Substitutions in a minibinder against a guanylate kinase-like domain

A lysine stood out at the binding site, its positive charge set beside a hydrophobic patch of leucines and alanines. It belonged to the target, a guanylate kinase-like domain-containing protein from Peptoniphilaceae, which an 87-residue minibinder faced with its second and third helices. Every structure and outcome described here was computed, and none rests on a binding measurement.

Target sequence: MLFVLLGPSGSGKTTQAKKLAELPHFHKIITATTRPARPSEKDGRDYYFLSDTGYDEKLKRGELLAPTQIHGARYGIPKEDLLALAQSNHRHGVVVLDDRGAKELRALGAIAIALTLPEAERHRRLERRKEKGRFQKEETDFIADDTLSSEGNVEDVFSHLKNCVEKYL

Starting binder: MSEEELRRKLRELEREILRKLEEEWEKNPTDNFAEIFAIMVNIYELFFKIFYDILEGNVFPEEMEEFREMFFDVSEKFFEEQKRKRQ

Here is the predicted structure of the unmutated complex.
Amino acid sequence: MLFVLLGPSGSGKTTQAKKLAELPHFHKIITATTRPARPSEKDGRDYYFLSDTGYDEKLKRGELLAPTQIHGARYGIPKEDLLALAQSNHRHGVVVLDDRGAKELRALGAIAIALTLPEAERHRRLERRKEKGRFQKEETDFIADDTLSSEGNVEDVFSHLKNCVEKYL
Amino acid sequence: MSEEELRRKLRELEREILRKLEEEWEKNPTDNFAEIFAIMVNIYELFFKIFYDILEGNVFPEEMEEFREMFFDVSEKFFEEQKRKRQ
């Protein structure tokens, strides 16, 4: 099974995806990106860090699924990695995507789980950020297969996520 | 090829995607990810090749986006209708 986590910035979706990937038979699906690696990030672990030319060639060949652009950086999932997952009946994958990427993978048979922030908490975080546009695109007309609150500590949210995921196994 | 003929071919391509989805779903109705993914990837690749040929190889980022929108809009409507029929 392939699980896609989505939600606004600050929902903890990346942390939750990492914790889910630590379960038996769960694996993190590594996304390709054109943004530069941060000092703490490693190619093939956190992302596949591609040049713009390398990304364009893969896109042209249809080797990337769920291609998207966020703040000038491009993202996509290597098709071969999803094919390898699909050929294994005992493996489950987890990936973090935006709403558009989640829509596309859901049409390919993935389960989309949305992490929500409380209305007041989301509004407060947006007010702290003065720059326009970055989080307005995270509002969506997309309906996930399931939704859970990201309110609470990391372990409580993970317990709820685990219960949610088990419904689809 | 004229602009009108191109539009006609693309509308026909969209209908053929839907027919292929219907055909594959009738053969093997499933909610298993591995089976859905294998079917859908095969259908995607088949119709992308036809799209590529219709455009005579002139497929740039905008055309990739156009194909993705067409394919996934048809697919989403199809699966939402299948869910409705099961209720």
């Amino acid at each position: 099974m392939l699980f896609v986590l989505l939600g606004p910035s600050g929902s903890g979706k990346t942390t939750q995806a990492k914790k889910l990937a630590e379960l038996p038979h769960f694996h993190k699906i590594i996304t390709a990106t054109t943004r530069p690696a941060r000092p703490s990030e490693k190619d093939g672990r956190d992302y596949y860090f591609l040049s713009d030319t390398g990304y364009d060639e893969k896109l042209k060949r249809g080797e990337l699924l769920a291609p998207t652009q966020i703040h000038g950086a491009r993202y996509g999932i290597p098709k071969e990695d999803l094919l390898a997952l699909a050929q294994s009946n005992h493996r489950h994958g987890v990936v973090v995507l935006d709403d558009r990427g989640a829509k596309e993978l859901r049409a390919l048979g993935a389960i989309a789980i949305a992490l929500t922030l409380p209305e007041a908490e989301r509004h407060r975080r947006l007010e702290r950020r003065k720059e326009k546009g970055r989080f307005q695109k995270e509002e969506t007309d997309f309906i996930a297969d399931d939704t859970l609150s990201s309110e609470g500590n990391v372990e409580d949210v993970f317990s709820h996520l685990k219960n949610c995921v088990e419904k689809y196994l | 090829m004229s602009e009108e003929e191109l539009r006609r071919k693309l509308r026909e391509l969209e209908r053929e995607i839907l027919r292929k989805l219907e055909e594959e779903w009738e053969k093997n109705p499933t909610d298993n990810f591995a089976e859905i993914f294998a079917i859908m990837v095969n259908i995607y690749e088949l119709f992308f090749k036809i799209f590529y040929d219709i455009l005579e190889g002139n497929v740039f980022p905008e055309e990739m986006e156009e194909f993705r929108e067409m394919f996934f809009d048809v697919s989403e409507k199809f699966f939402e209708e299948q869910k409705r029929k099961r209720q």

Each variant was made from, and compared with, the incumbent, meaning the best design up to that point. Substitutions always refer to the binder.

E45D, in helix 2, was predicted to be very helpful and was kept. Both glutamate and aspartate formed a salt bridge with that lysine, target K79. Aspartate is shorter by one methylene group and may have held the charge at a more suitable distance, although the unchanged pairing did not explain so large a gain.

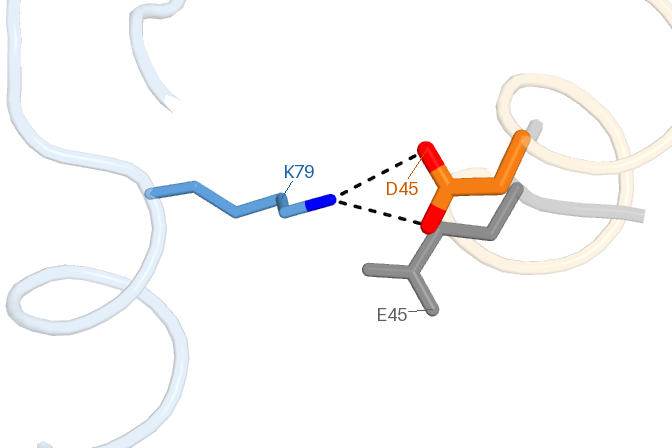
E45D, with the old side chain in gray, the new one in orange and target K79 in blue. Throughout, dashed lines are the polar contacts of just the one model drawn; the text counts only contacts that most of the models share.

F33P with A34R, also in helix 2, was predicted to be helpful, and both entered the incumbent. F33 had lain against target M1, L2, L85, A86 and G109, whereas proline touched M1 and I111. At position 34, alanine's contact with target A86 gave way to an arginine that rested on M1 and N89 and hydrogen-bonded to H92 and the backbone of S88 and N89. Neither substitution could be credited separately.

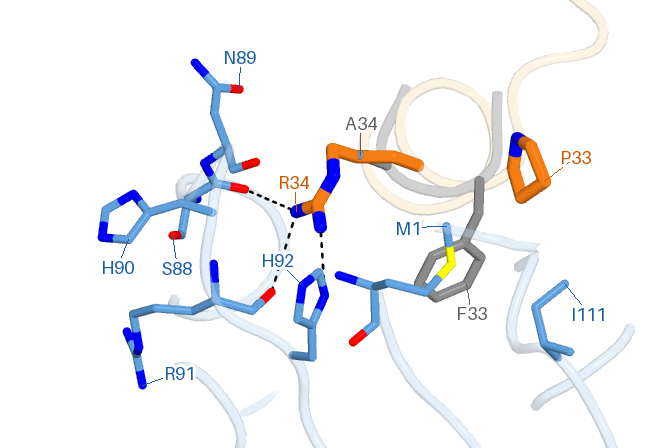
F33P and A34R, with the old binder laid onto the new pose, near target M1, S88, N89, H92 and I111.

V41F was predicted to be very harmful and was dropped. Valine had sat against target L82 and L83, and the phenyl ring reached L65, K79 and A86 as well. However, binder F37 lost target L82, binder D45 lost L83, and binder R34 lost its bond to H92. The ring probably took up more room than the patch offered and displaced its neighbours.

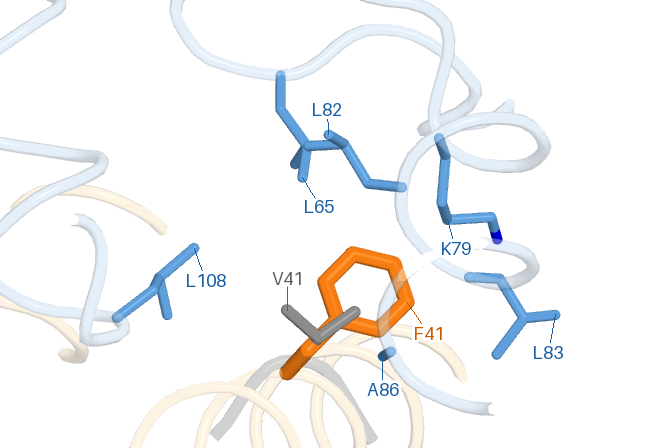
V41F among target L65, K79, L82, L83, A86 and L108.

The charge reversal R34E was predicted to be harmless but brought no gain, so arginine stayed. Glutamate kept the contact with target M1 and replaced arginine's hydrogen bonds with one to the backbone of H90. A positive charge seemed unnecessary here.

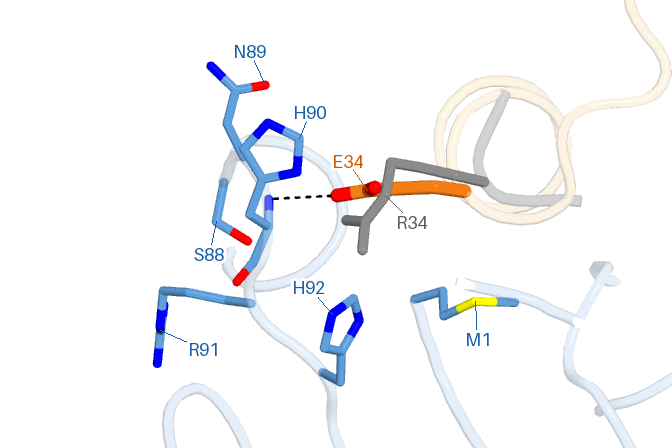
R34E beside target M1 and the stretch from S88 to H92.

For R34M with R68I, the predicted effect was very harmful, and the incumbent stood. Methionine retained only the contact with target M1. In helix 3, isoleucine still touched target P67 but could not reproduce arginine's salt bridge with E104, and several contacts shifted elsewhere. Since position 34 had tolerated glutamate, R68I was the likelier cause, though it was not tested alone.

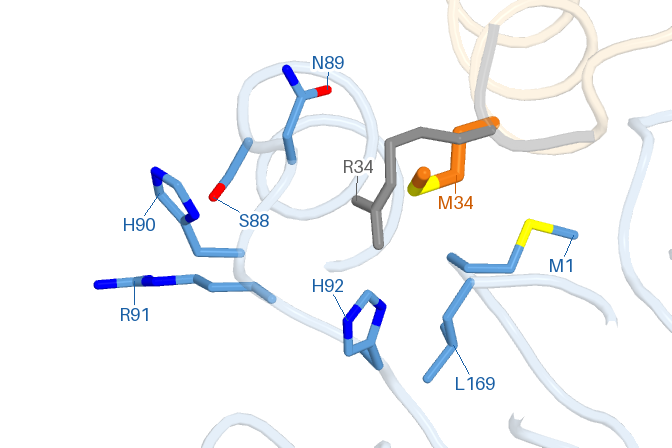
R34M near target M1, N89, H92 and L169.

D45N and E65D together were predicted to be harmful, and neither was retained. Asparagine stayed against target K79 and L83, but a hydrogen bond replaced the salt bridge to the lysine. The shortened acid at position 65, in helix 3, lost its salt bridge with target R100 and found no stable partner. Either missing charge pair could have accounted for the decline.

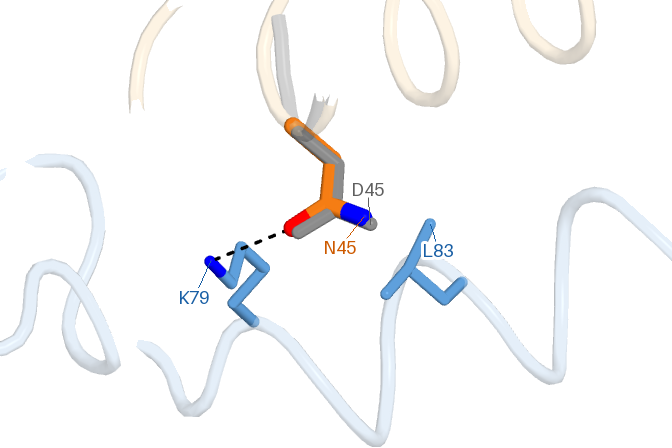
D45N with target K79 and L83.

V59Q, in the loop between helices 2 and 3, was predicted to be harmful and was set aside. Both side chains merely grazed target K60, so the local contacts offered no explanation. The cost may have been indirect, as binder Y44, D45 and R68 lost their respective contacts with target L108, L83 and E104.

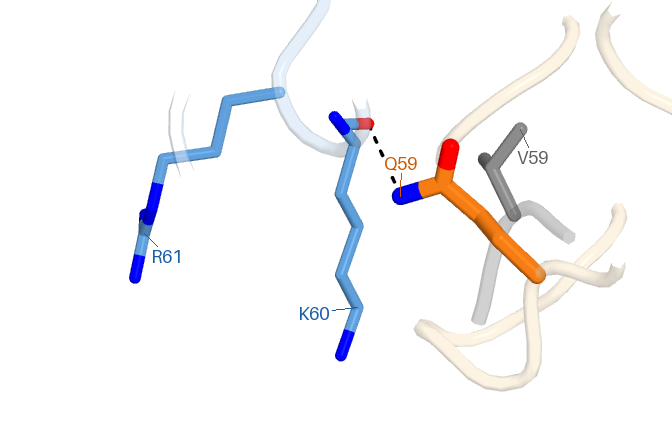
V59Q beside target K60 and R61.

In helix 3, F79L was predicted to be helpful and was carried forward. Phenylalanine had made no lasting contact, and leucine only brushed target A107. Elsewhere, binder Y44 gained contact with target K79, and binder M64 with K60. The smaller side chain perhaps let the helices settle differently, but its own contact explained little.

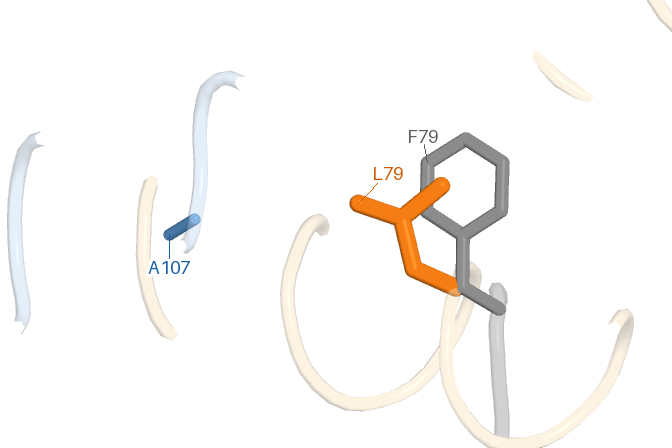
F79L next to target A107.

R34Q was predicted to be neutral, leaving the incumbent in place. Glutamine touched only target M1, giving up arginine's hydrogen bonds to H92 and to the backbone of S88, N89 and R91. That network apparently contributed less than its appearance suggested.

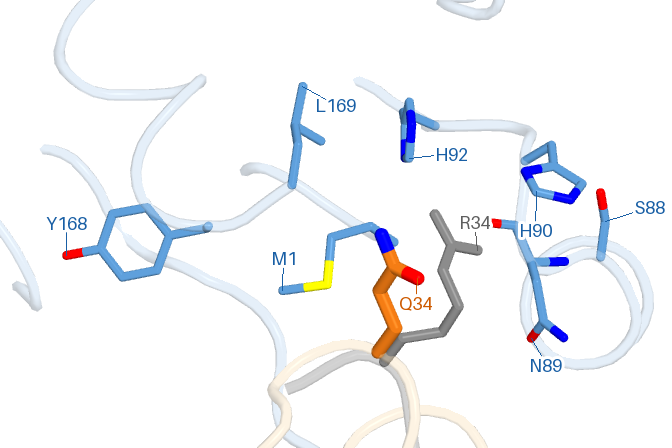
R34Q near target M1, S88, N89 and H92.

With R34K the prediction was again a harmless change, and it was not adopted. Lysine lay against target N89 and hydrogen-bonded to its backbone, while binder E80 gained a salt bridge with target R106. Acidic, neutral and basic side chains had thus served about equally at position 34.

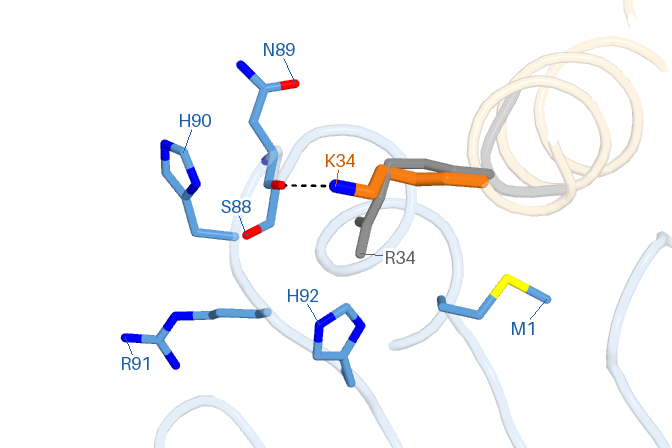
R34K alongside target M1 and residues S88 to H92.

The combination of R34Y and E65Q was predicted to be very harmful and was discarded. Tyrosine lay against target M1, N89 and H92 without arginine's hydrogen bonds, and glutamine at position 65 lost the salt bridge with target R100. Both variants that replaced E65 had lost this bridge and declined, which suggested that it mattered, although each carried another substitution.

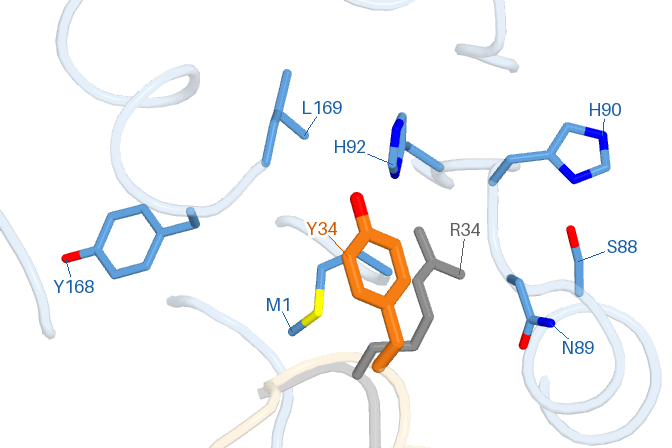
R34Y near target M1, N89, H92 and Y168.

I36M with R68Q was predicted to be very harmful, so the incumbent remained. Position 36, in helix 2, only skimmed target L108 with either side chain. Glutamine at position 68 hydrogen-bonded to the backbone of target L64 but gave up P67 and the salt bridge with E104. Arginine therefore seemed worth keeping despite the like charge of target R100 nearby, though a cost from I36M could not be excluded.

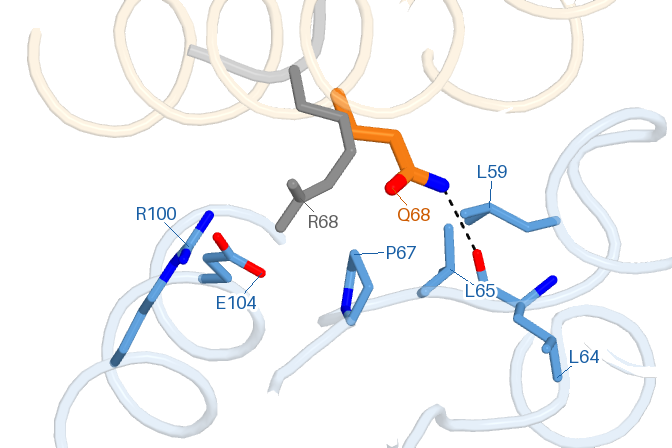
R68Q among target L64, P67, R100 and E104.

M40V, in helix 2, was predicted to be harmless, with no advantage, and methionine was retained. Valine still reached target L108, while other contacts were both gained and lost. A smaller hydrophobic side chain appeared sufficient for this leucine.

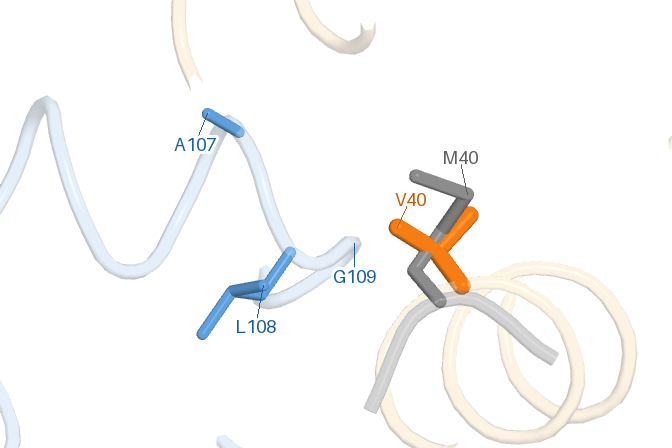
V40 and the original M40 of the M40V substitution, beside target A107, L108 and G109.

A variant carrying V41Y and F48D, both in helix 2, was predicted to be harmful and was not kept. Tyrosine added target K79 and A86 to valine's contacts and hydrogen-bonded to the K79 backbone. Aspartate at position 48 kept target G62, lost R61 and formed a salt bridge with K79, while binder D45 no longer packed against K79 or L83. As with V41F, a ring at position 41 may have crowded its neighbours, but the two effects were not separated.

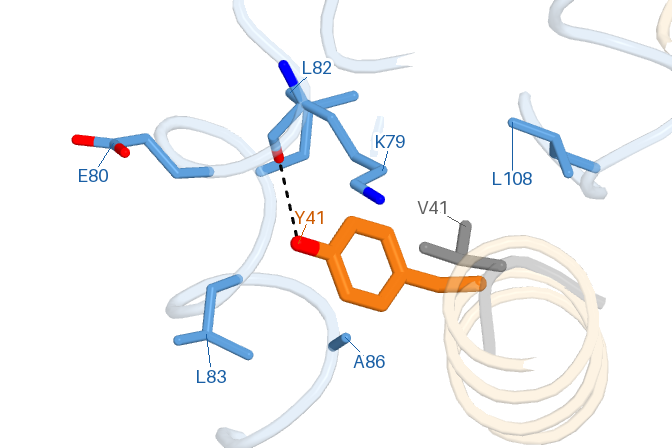
V41Y among target K79, L82, L83 and A86.

F48S was predicted to be helpful and joined the incumbent. Phenylalanine had rested on target R61 and G62, whereas serine hydrogen-bonded to K79. Binder Y44 gained a hydrogen bond to the backbone of target G62, and binder P61 and M64 met target K60 and R61, respectively. Removing the ring plausibly let these residues approach while giving the lysine another polar partner.

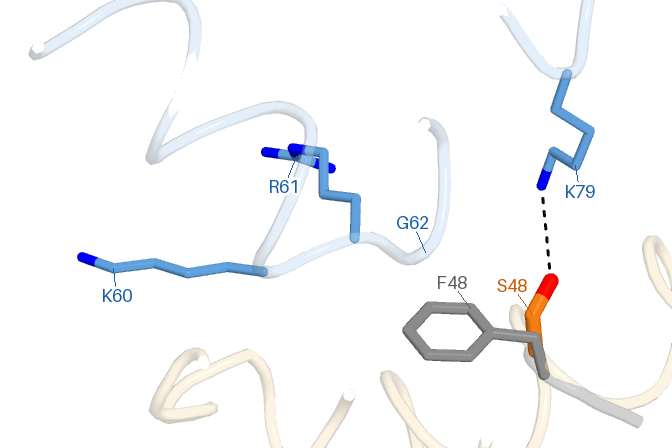
F48S with target K60, R61, G62 and K79.

F72Y, in helix 3, was predicted to be neutral, and phenylalanine stayed. Tyrosine kept the ring's contacts with target E104, A107 and L108 but lost L65. Binder R68 lost its salt bridge with target E104 as binder E69 gained one with R100, so the R68 bridge appeared dispensable in at least this arrangement.

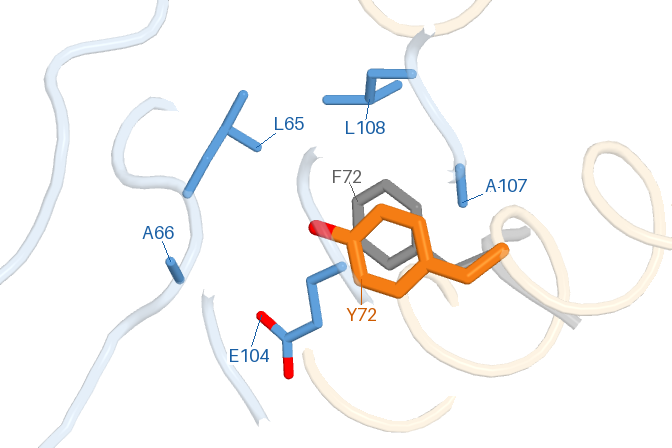
F72Y among target L65, E104, A107 and L108.

The best design overall carried F33P, A34R, E45D, F48S and F79L. It was predicted to be far better than the start, and its interface was modelled with confidence.

Final binder: MSEEELRRKLRELEREILRKLEEEWEKNPTDNPREIFAIMVNIYDLFSKIFYDILEGNVFPEEMEEFREMFFDVSEKFLEEQKRKRQ

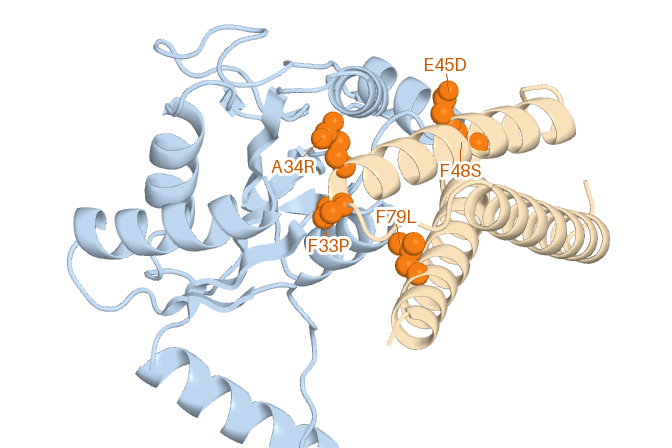
The whole final complex, with the target in pale blue, the binder in pale orange and the side chains that differ from the start as orange spheres.

The predictions favored a hydrophobic centre bordered by polar partners. Binder F37, M40, V41 and F72 covered the target patch around L82, L83 and L108, with valine tolerated at position 40 and tyrosine at 72. Target K79 was best served by a short acid at binder position 45 and a small hydroxyl side chain at 48. On the evidence of paired substitutions, the predictions also favored glutamate at 65, facing target R100, and arginine at 68, facing P67 and E104. At the edges, leucine was preferred to phenylalanine at binder position 79, and position 34 accepted varied polar side chains next to P33. The changes to avoid were an aromatic ring at 41, glutamine at 59 and, more tentatively, shortening E65 or removing the charge at 45, 65 or 68.